# Mutating a nanobody against a bacterial transcriptional regulator

Target, a transcriptional regulator from bacteria: MTERADVVTLTYLVYDSSLESEVMEFLSDFEIRHFTQWLDILGKGGHSEPRLNSHTWPGTNHVVAILADKATEDHLYTLVAHVRKKTPGVGIKAFTVPVLRHS

Starting nanobody, numbered sequentially along the chain: QVQLVESGGGLVQAGGSLRLSCAASGYTVSEHFTGWYRQAPGKERELVAGIAGKKGRTYYADSVKGRFTISRDNAKNTVYLQMNSLKPEDTAVYYCAAIRGGPPYSTYWGQGTQVTVSS

The two are predicted to dock like this:
Amino acid sequence: MTERADVVTLTYLVYDSSLESEVMEFLSDFEIRHFTQWLDILGKGGHSEPRLNSHTWPGTNHVVAILADKATEDHLYTLVAHVRKKTPGVGIKAFTVPVLRHS
Amino acid sequence: QVQLVESGGGLVQAGGSLRLSCAASGYTVSEHFTGWYRQAPGKERELVAGIAGKKGRTYYADSVKGRFTISRDNAKNTVYLQMNSLKPEDTAVYYCAAIRGGPPYSTYWGQGTQVTVSS
């Protein structure tokens, strides 16, 4: 029986706010009930329309940050791949940073 | 306390089938995520299939879609992986896993069961 996580990372999931329900359903499925989230963030990317929350460029991004072991990190990248296949052209990205210390 | 006990591994010829079982205690498989992972020698552990929540939504790696089926028996608190059309590249130690709460999110692992597919 193995209970310990050896490596912890922080993954940011940046996604079009229209994906909120799908992202939340996925996180719930994988038991991710506590996370830091930023709502209505402005952004501009290469593959999707700008998210500037204006008349000309409506819409915003959301960001969630999840501190987790490798297994949960991999689940988050599975979500990104799934969304890109299902809804081409809607912005979703993830990036992961190493964590040197956490409480 | 969560415990996960895998069984059902063995040696099988390519094209054959095996059914793996994961007997879980300390949580209910009907309400929580349970996944099957595998690790081949020299490779990272990877998610093969998962089953989640009261709705029982399932997740599969692309390499096993159409060949493997995850299911659960809520009365026995057990999760199964039916593996059909096995290939030599399916050879690995298969682990049952549950998610330990977070943050940081971490994983409870079973002891693993060996699956060997001969050509």
């Amino acid at each position: 029986m193995t209970e310990r996580a050896d490596v912890v990372t922080l993954t940011y999931l940046v996604y079009d706010s229209s994906l909120e329900s799908e992202v939340m359903e996925f996180l719930s499925d994988f038991e991710i009930r506590h996370f830091t989230q930023w709502l209505d963030i402005l952004g501009k990317g290469g593959h999707s329309e700008p998210r500037l929350n204006s008349h000309t460029w409506p819409g915003t991004n959301h960001v969630v940050a999840i501190l987790a072991d490798k297994a949960t990190e991999d689940h988050l990248y599975t979500l990104v791949a799934h969304v890109r296949k299902k809804t081409p052209g809607v912005g979703i990205k993830a990036f992961t940073v190493p964590v040197l210390r956490h409480s | 306390q969560v415990q996960l006990v895998e069984s059902g591994g063995g040696l099988v010829q390519a094209g054959g089938s095996l059914r793996l079982s994961c007997a879980a205690s300390g949580y209910t498989v009907s309400e929580h995520f349970t996944g099957w992972y595998r690790q081949a020698p020299g490779k990272e552990r990877e998610l093969v299939a998962g089953i989640a929540g009261k709705k029982g939504r399932t997740y599969y790696a692309d390499s096993v879609k159409g060949r493997f089926t995850i299911s659960r028996d809520n009365a026995k608190n057990t999760v199964y992986l039916q593996m059909n059309s096995l290939k030599p590249e399916d050879t690995a130690v298969y682990y049952c896993a549950a998610i330990r709460g977070g943050p940081p999110y971490s994983t409870y692992w079973g002891q693993g069961t060996q699956v060997t597919v001969s050509s």

All structures and binding effects here were predicted by computation, and none was measured.

## Round 1: K55→S

K55→S, in the binder's CDR2, was predicted to stabilize the complex and became the incumbent. Lysine had only grazed target E25, whereas serine hydrogen-bonded to D29 on the same helix. Binder L47 also came to rest against target H75. A short, well-placed hydroxyl apparently suited this acidic patch better than a flexible positive charge.

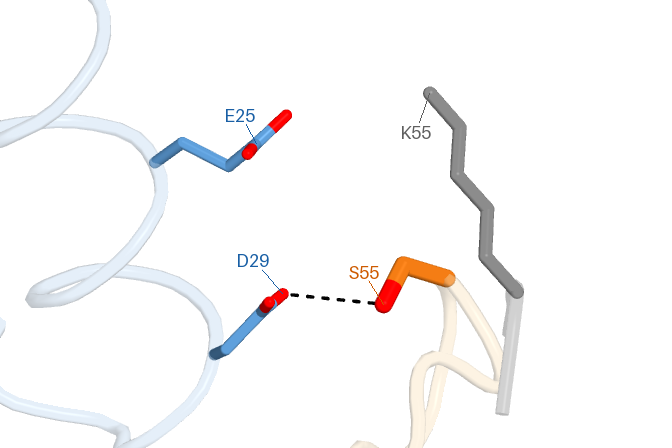
K55→S near target E25 and D29, with the old side chain gray, the new one orange and target residues blue. Here and below, any dashes link polar atoms that lie close in one sampled model; some don't hold up in repeat predictions, and the text doesn't count them.

## Round 2: Y59→I

With Y59→I in CDR2, the design scored below the incumbent. Tyrosine had lain against target F26, D29 and F30 while hydrogen-bonding to D29. Isoleucine kept only the F30 contact, and binder R57 lost its salt bridge to target E25. Hydrophobicity alone seemed insufficient for a surface that is both aromatic and acidic.

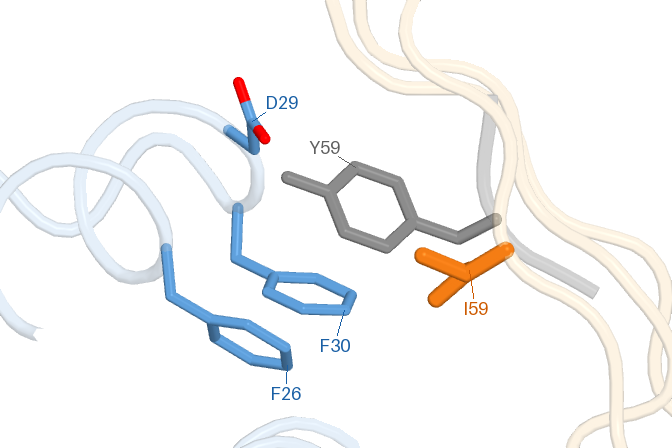
Y59→I with target F26, D29 and F30.

## Round 3: Y59→Q

The polar alternative, Y59→Q, also underperformed in silico. Glutamine can donate hydrogen bonds, yet it missed target D29 and touched only F30, while binder F33 slipped off target E31. Both replacements suggested that tyrosine's value lay in combining a broad ring with a hydroxyl.

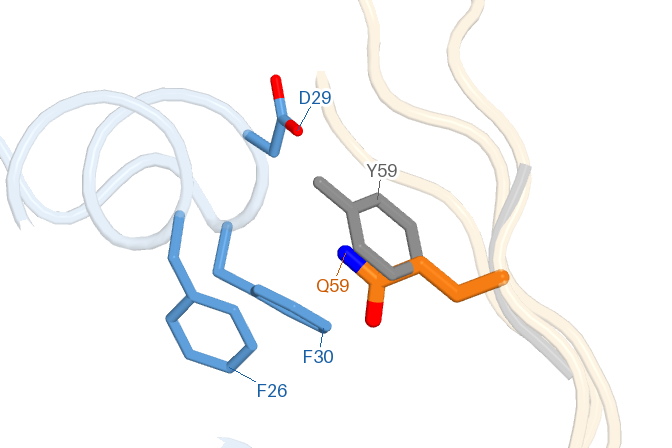
Y59→Q beside target F26, D29 and F30.

## Round 4: Y105→R

Y105→R, in CDR3, scored about level with the incumbent and was not kept. Tyrosine had nestled among target I32, I66, A68 and T72, hydrogen-bonding to the backbone of R33 and H34 and pairing its own main chain with L67 and D69.

Arginine still touched target I32 and T72, but traded those bonds for a D69 salt bridge and hydrogen bonds to T72 and the backbone of F30 and E31. Binder P104 left target V8 and L67, and binder I99 left F30. The gains and losses may have roughly cancelled.

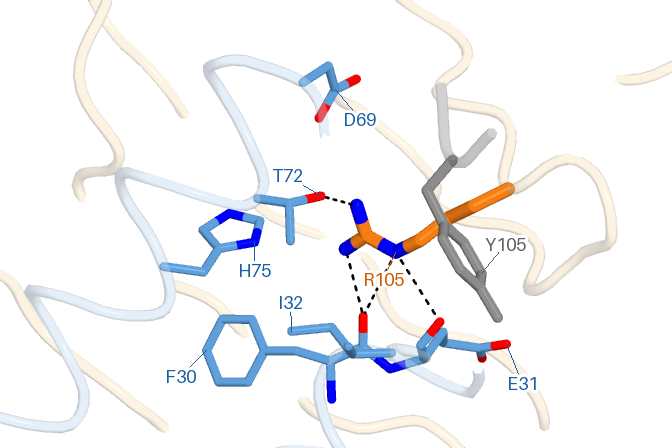
Y105→R, with the old binder overlaid on the new pose, among target F30, E31, I32, D69, T72 and H75.

## Round 5: S55→R

S55→R made a poorer predicted binder. The hydrogen bond to target D29 disappeared, as did the contact between binder L47 and target H75. Like the original lysine, arginine merely brushed target E25. Nearby acids evidently did not guarantee a salt bridge for a long basic side chain.

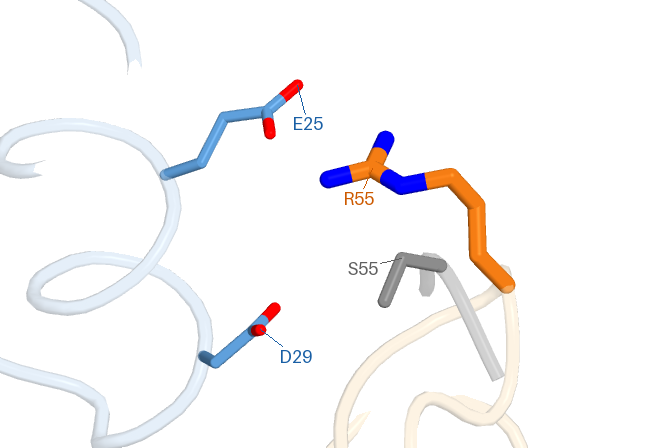
S55→R near target E25 and D29.

## Round 6: F33→T

The CDR1 mutation F33→T was predicted to destabilize the complex severely. Phenylalanine had leaned on target F30 and E31. Threonine kept the E31 contact and the main-chain hydrogen bond to it, and added a bond to the D29 backbone, but lost F30. New contacts elsewhere, including binder I99 with target H75, did not compensate, which pointed to the importance of the aromatic packing.

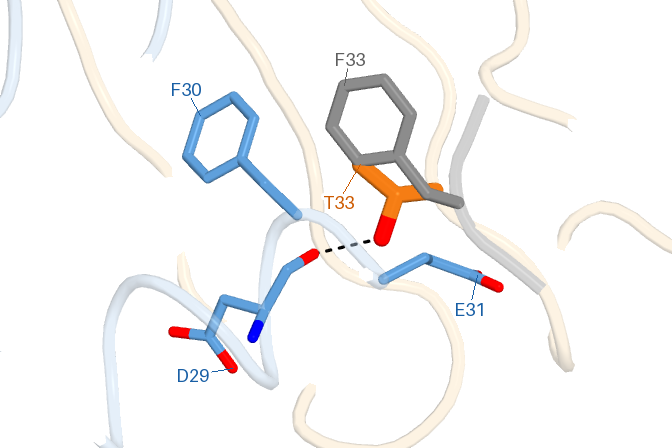
F33→T with target D29, F30 and E31.

## Round 7: P103→G

P103→G, in CDR3, outperformed the incumbent in silico and replaced it. Proline had pressed against target H34, which glycine hardly reached, and the pose shifted. The backbone of binder G102 now hydrogen-bonded to H34, while binder P104 met target A68 and formed a main-chain bond with D69.

In exchange, binder F33, I99 and P104 lost contact with target E31, F30 and H102, respectively. Removing proline's backbone constraint plausibly let the loop settle more favorably.

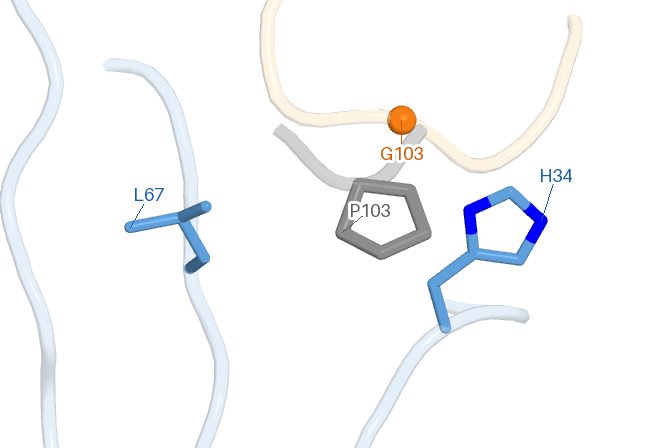
P103→G near target H34 and L67.

## Round 8: S106→N

S106→N, further along CDR3, left predicted binding essentially unchanged, so serine stayed. Serine had sat at the fringe of target D69 and T72, and the asparagine variant hydrogen-bonded to D69 through its backbone. An extra hydrogen bond need not bring a net gain, since polar groups give up water to form it.

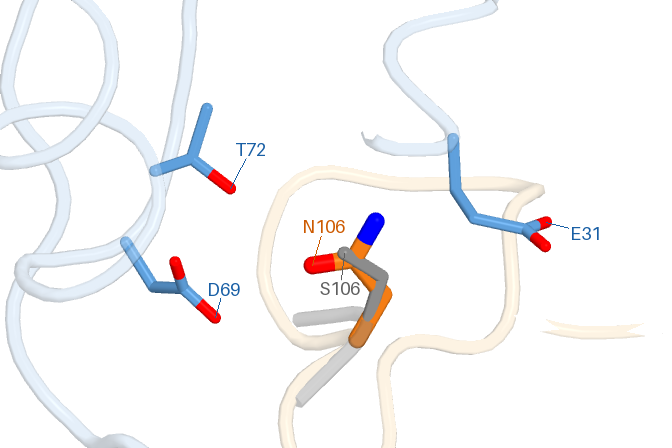
S106→N with target E31, D69 and T72.

## Round 9: G101→Q

G101→Q, also in CDR3, was inferior by the score. Glycine had skimmed target E31 and R33, but glutamine found no stable partner. Although binder F33 regained target E31, binder G102 lost its bond to H34 and P104 came away from V8 and A68. The loop may have needed glycine's small size or backbone freedom here.

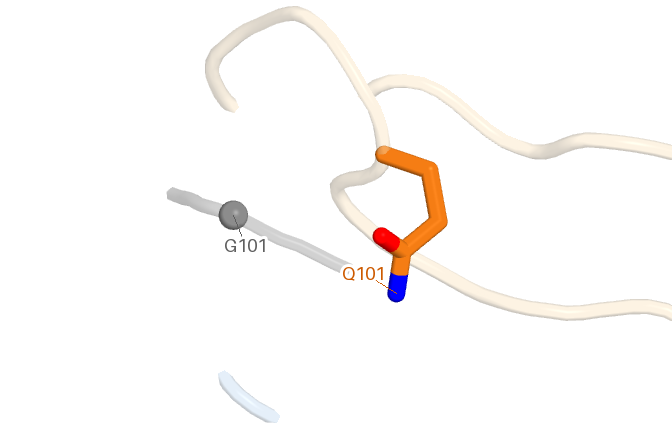
G101→Q, with the old binder overlaid on the new pose and no target residue near enough to draw.

## Round 10: I99→T

Near the base of CDR3, I99→T scored below the incumbent. Isoleucine had rested against target E31, while threonine made only glancing contact with F30, E31, T72 and H75. Binder F33 regained target E31, but the bond from binder G102 to H34 and the contact of P104 with L67 were lost. The smaller, more polar side chain probably filled this space less well.

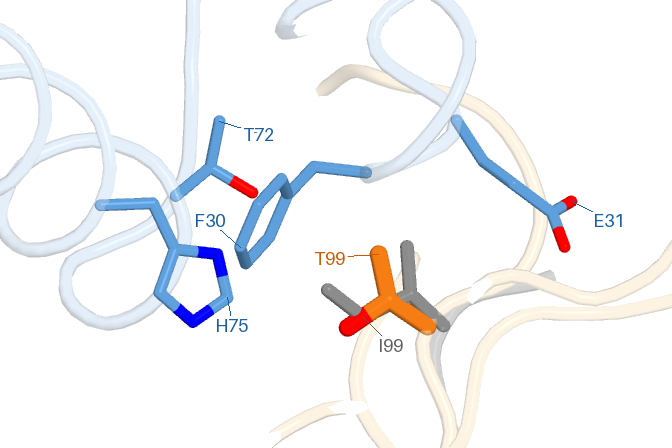
I99→T among target F30, E31, T72 and H75.

## Round 11: S106→I

S106→I was a better predicted binder and became the incumbent. Isoleucine's own contacts were faint, with target V8 and D69 in place of serine's D69 and T72. Elsewhere, the backbone of binder E31 bonded to target R33, binder R57 settled against D29, and binder P104 returned to H102.

The G102 and P104 contacts gained in round 7 disappeared, so they were not essential. A β-branched residue may have favored a useful loop shape, but the contacts did not clearly explain the gain.

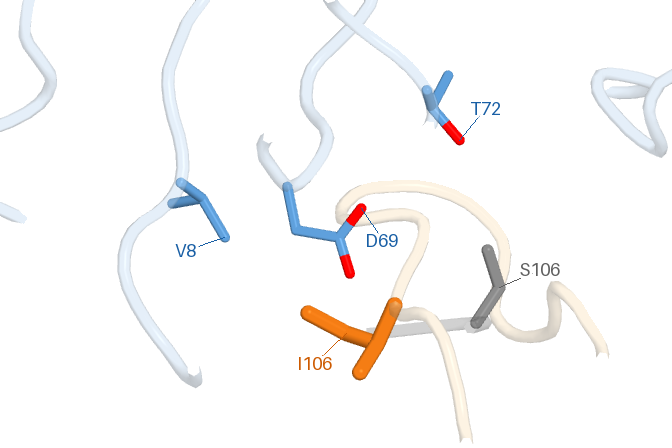
S106→I near target V8, D69 and T72.

## Round 12: Y105→F

Y105→F scored far below the incumbent. Phenylalanine kept the contacts with target I32 and A68 and the main-chain pairing with L67 and D69, and it also touched R33, H34 and I66. Without the hydroxyl, however, it could not hydrogen-bond to the backbone of target R33 and H34. Binder E31 lost its bond to R33 too. Extra nonpolar contact apparently could not replace that polar anchoring.

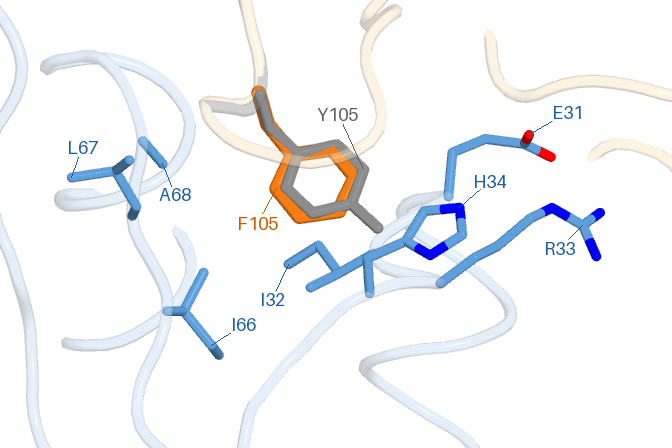
Y105→F among target E31, I32, R33, H34, I66, L67 and A68.

## Round 13: F33→S

F33→S underperformed by a wide margin in silico. Phenylalanine had supplied packing against target F30 and a main-chain bond to target E31. The serine variant could not be placed reliably on the target, so its contacts could not be interpreted, though the outcome fitted a need for the ring.

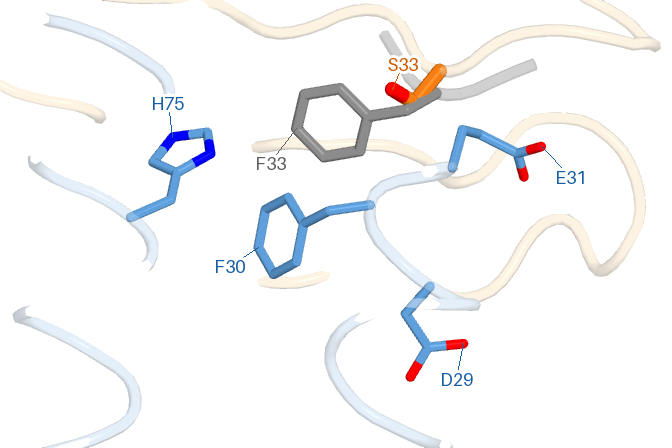
F33→S with target D29, F30, E31 and H75.

## Round 14: F33→V

F33→V was likewise a much poorer predicted binder. Valine touched target F30 and E31 but lacked the main-chain bond to E31. Its neighbors suffered too: binder H32 let go of target E31, and binder E31 lost its bond to target R33. Added packing by binder Y105 did not rescue the design. Taken with threonine and serine, this suggested that phenylalanine's size and shape helped seat CDR1.

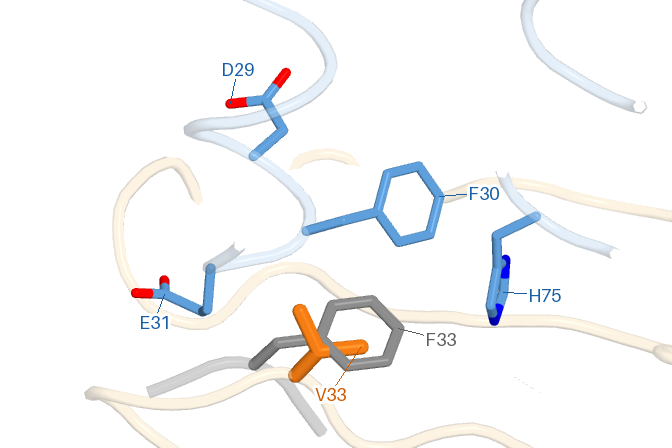
F33→V beside target D29, F30, E31 and H75.

## Round 15: I99→F

I99→F was predicted to destabilize the complex greatly. The side chain switched from target E31 to H75, which binder L47 no longer touched. Binder P104 lost target L67 and binder E31 lost its bond to R33, although binder F33 and G102 regained target E31 and H34. With threonine seemingly too small or polar and phenylalanine perhaps too bulky, isoleucine looked the best fit of those tried.

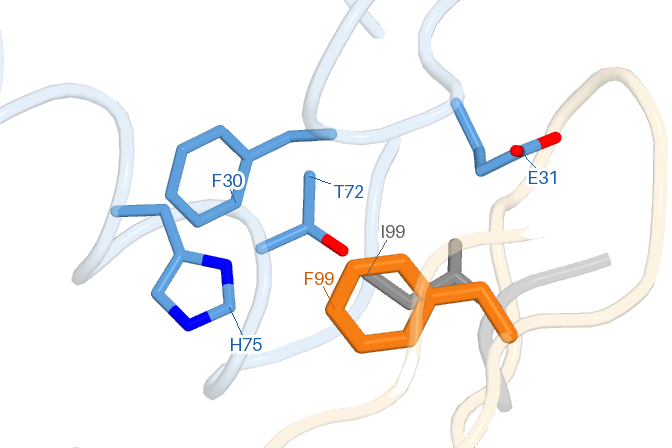
I99→F among target F30, E31, T72 and H75.

## Round 16: P104→I

P104→I, in CDR3, made no real difference to the score and was not carried forward. Isoleucine covered target V8, L67 and H102 just as proline had. This largely nonpolar patch seemed to need a compact hydrophobic group, with no special requirement for proline's ring.

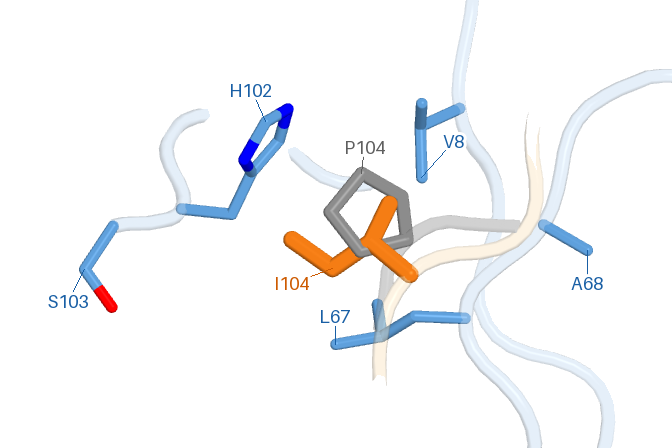
P104→I with target V8, L67, A68, H102 and S103.

## Round 17: Y105→R

Tried on the current incumbent, Y105→R was far inferior by the score. Arginine again formed a salt bridge with target D69 and hydrogen-bonded to T72 and the backbone of F30 and E31, this time also reaching H75. It gave up tyrosine's bonds to R33, H34, L67 and D69, along with the packing against I32 and A68. Binder P104 lost target V8 and binder E31 lost R33, despite new backbone bonds from binder G101 and G102.

The same mutation had been neutral in round 4, before P103→G/S106→I. The remodelled loop may have depended more heavily on tyrosine.

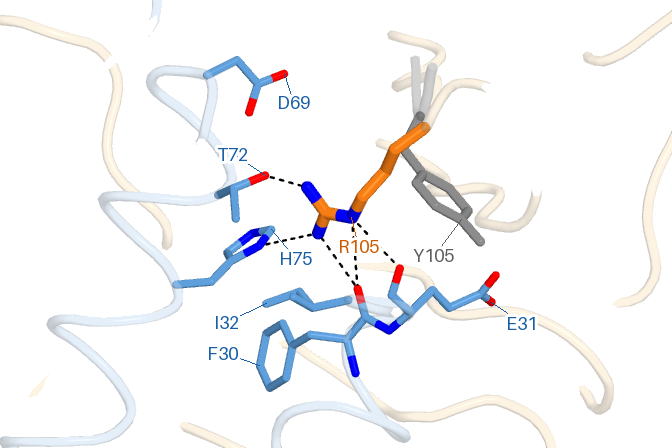
Y105→R, with the old binder overlaid on the new pose, beside target F30, E31, I32, D69, T72 and H75.

## The final design and what the target favors

The best design carried K55→S/P103→G/S106→I and was a far better predicted binder than the start, with a confidently modelled interface.

Final sequence: QVQLVESGGGLVQAGGSLRLSCAASGYTVSEHFTGWYRQAPGKERELVAGIAGKSGRTYYADSVKGRFTISRDNAKNTVYLQMNSLKPEDTAVYYCAAIRGGGPYITYWGQGTQVTVSS

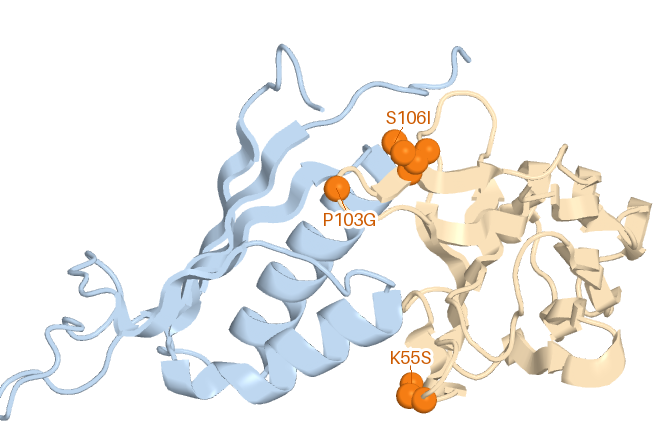
The final complex, with the target pale blue, the binder pale orange and side chains that differ from the start as orange spheres.

Along the target's E25–F30 helix, the predictions favored aromatic packing combined with well-placed hydroxyls. That meant phenylalanine at binder position 33 against F30, and tyrosine at 59 and serine at 55 bonding to D29. Binder R57 supplied salt bridges to target E25 and D29, but was never varied.

In CDR3, they favored tyrosine at 105, with its ring against target I32 and A68, its hydroxyl on the R33–H34 backbone and its main chain paired with L67 and D69. Around it, they preferred isoleucine at 99, glycine at 101 and 103, proline or isoleucine at 104, and isoleucine at 106. Untested binder residues H32, Y37, E44, L47, T107 and W109 added contacts with target E31 and the D69–H75 stretch.

The predictions argued against shrinking binder F33, replacing Y59 or Y105, placing long basic residues at 55, or making 99 more polar or bulkier. Above all, they favored keeping those aromatic anchors seated, since new contacts elsewhere never turned the loss of one into an improvement.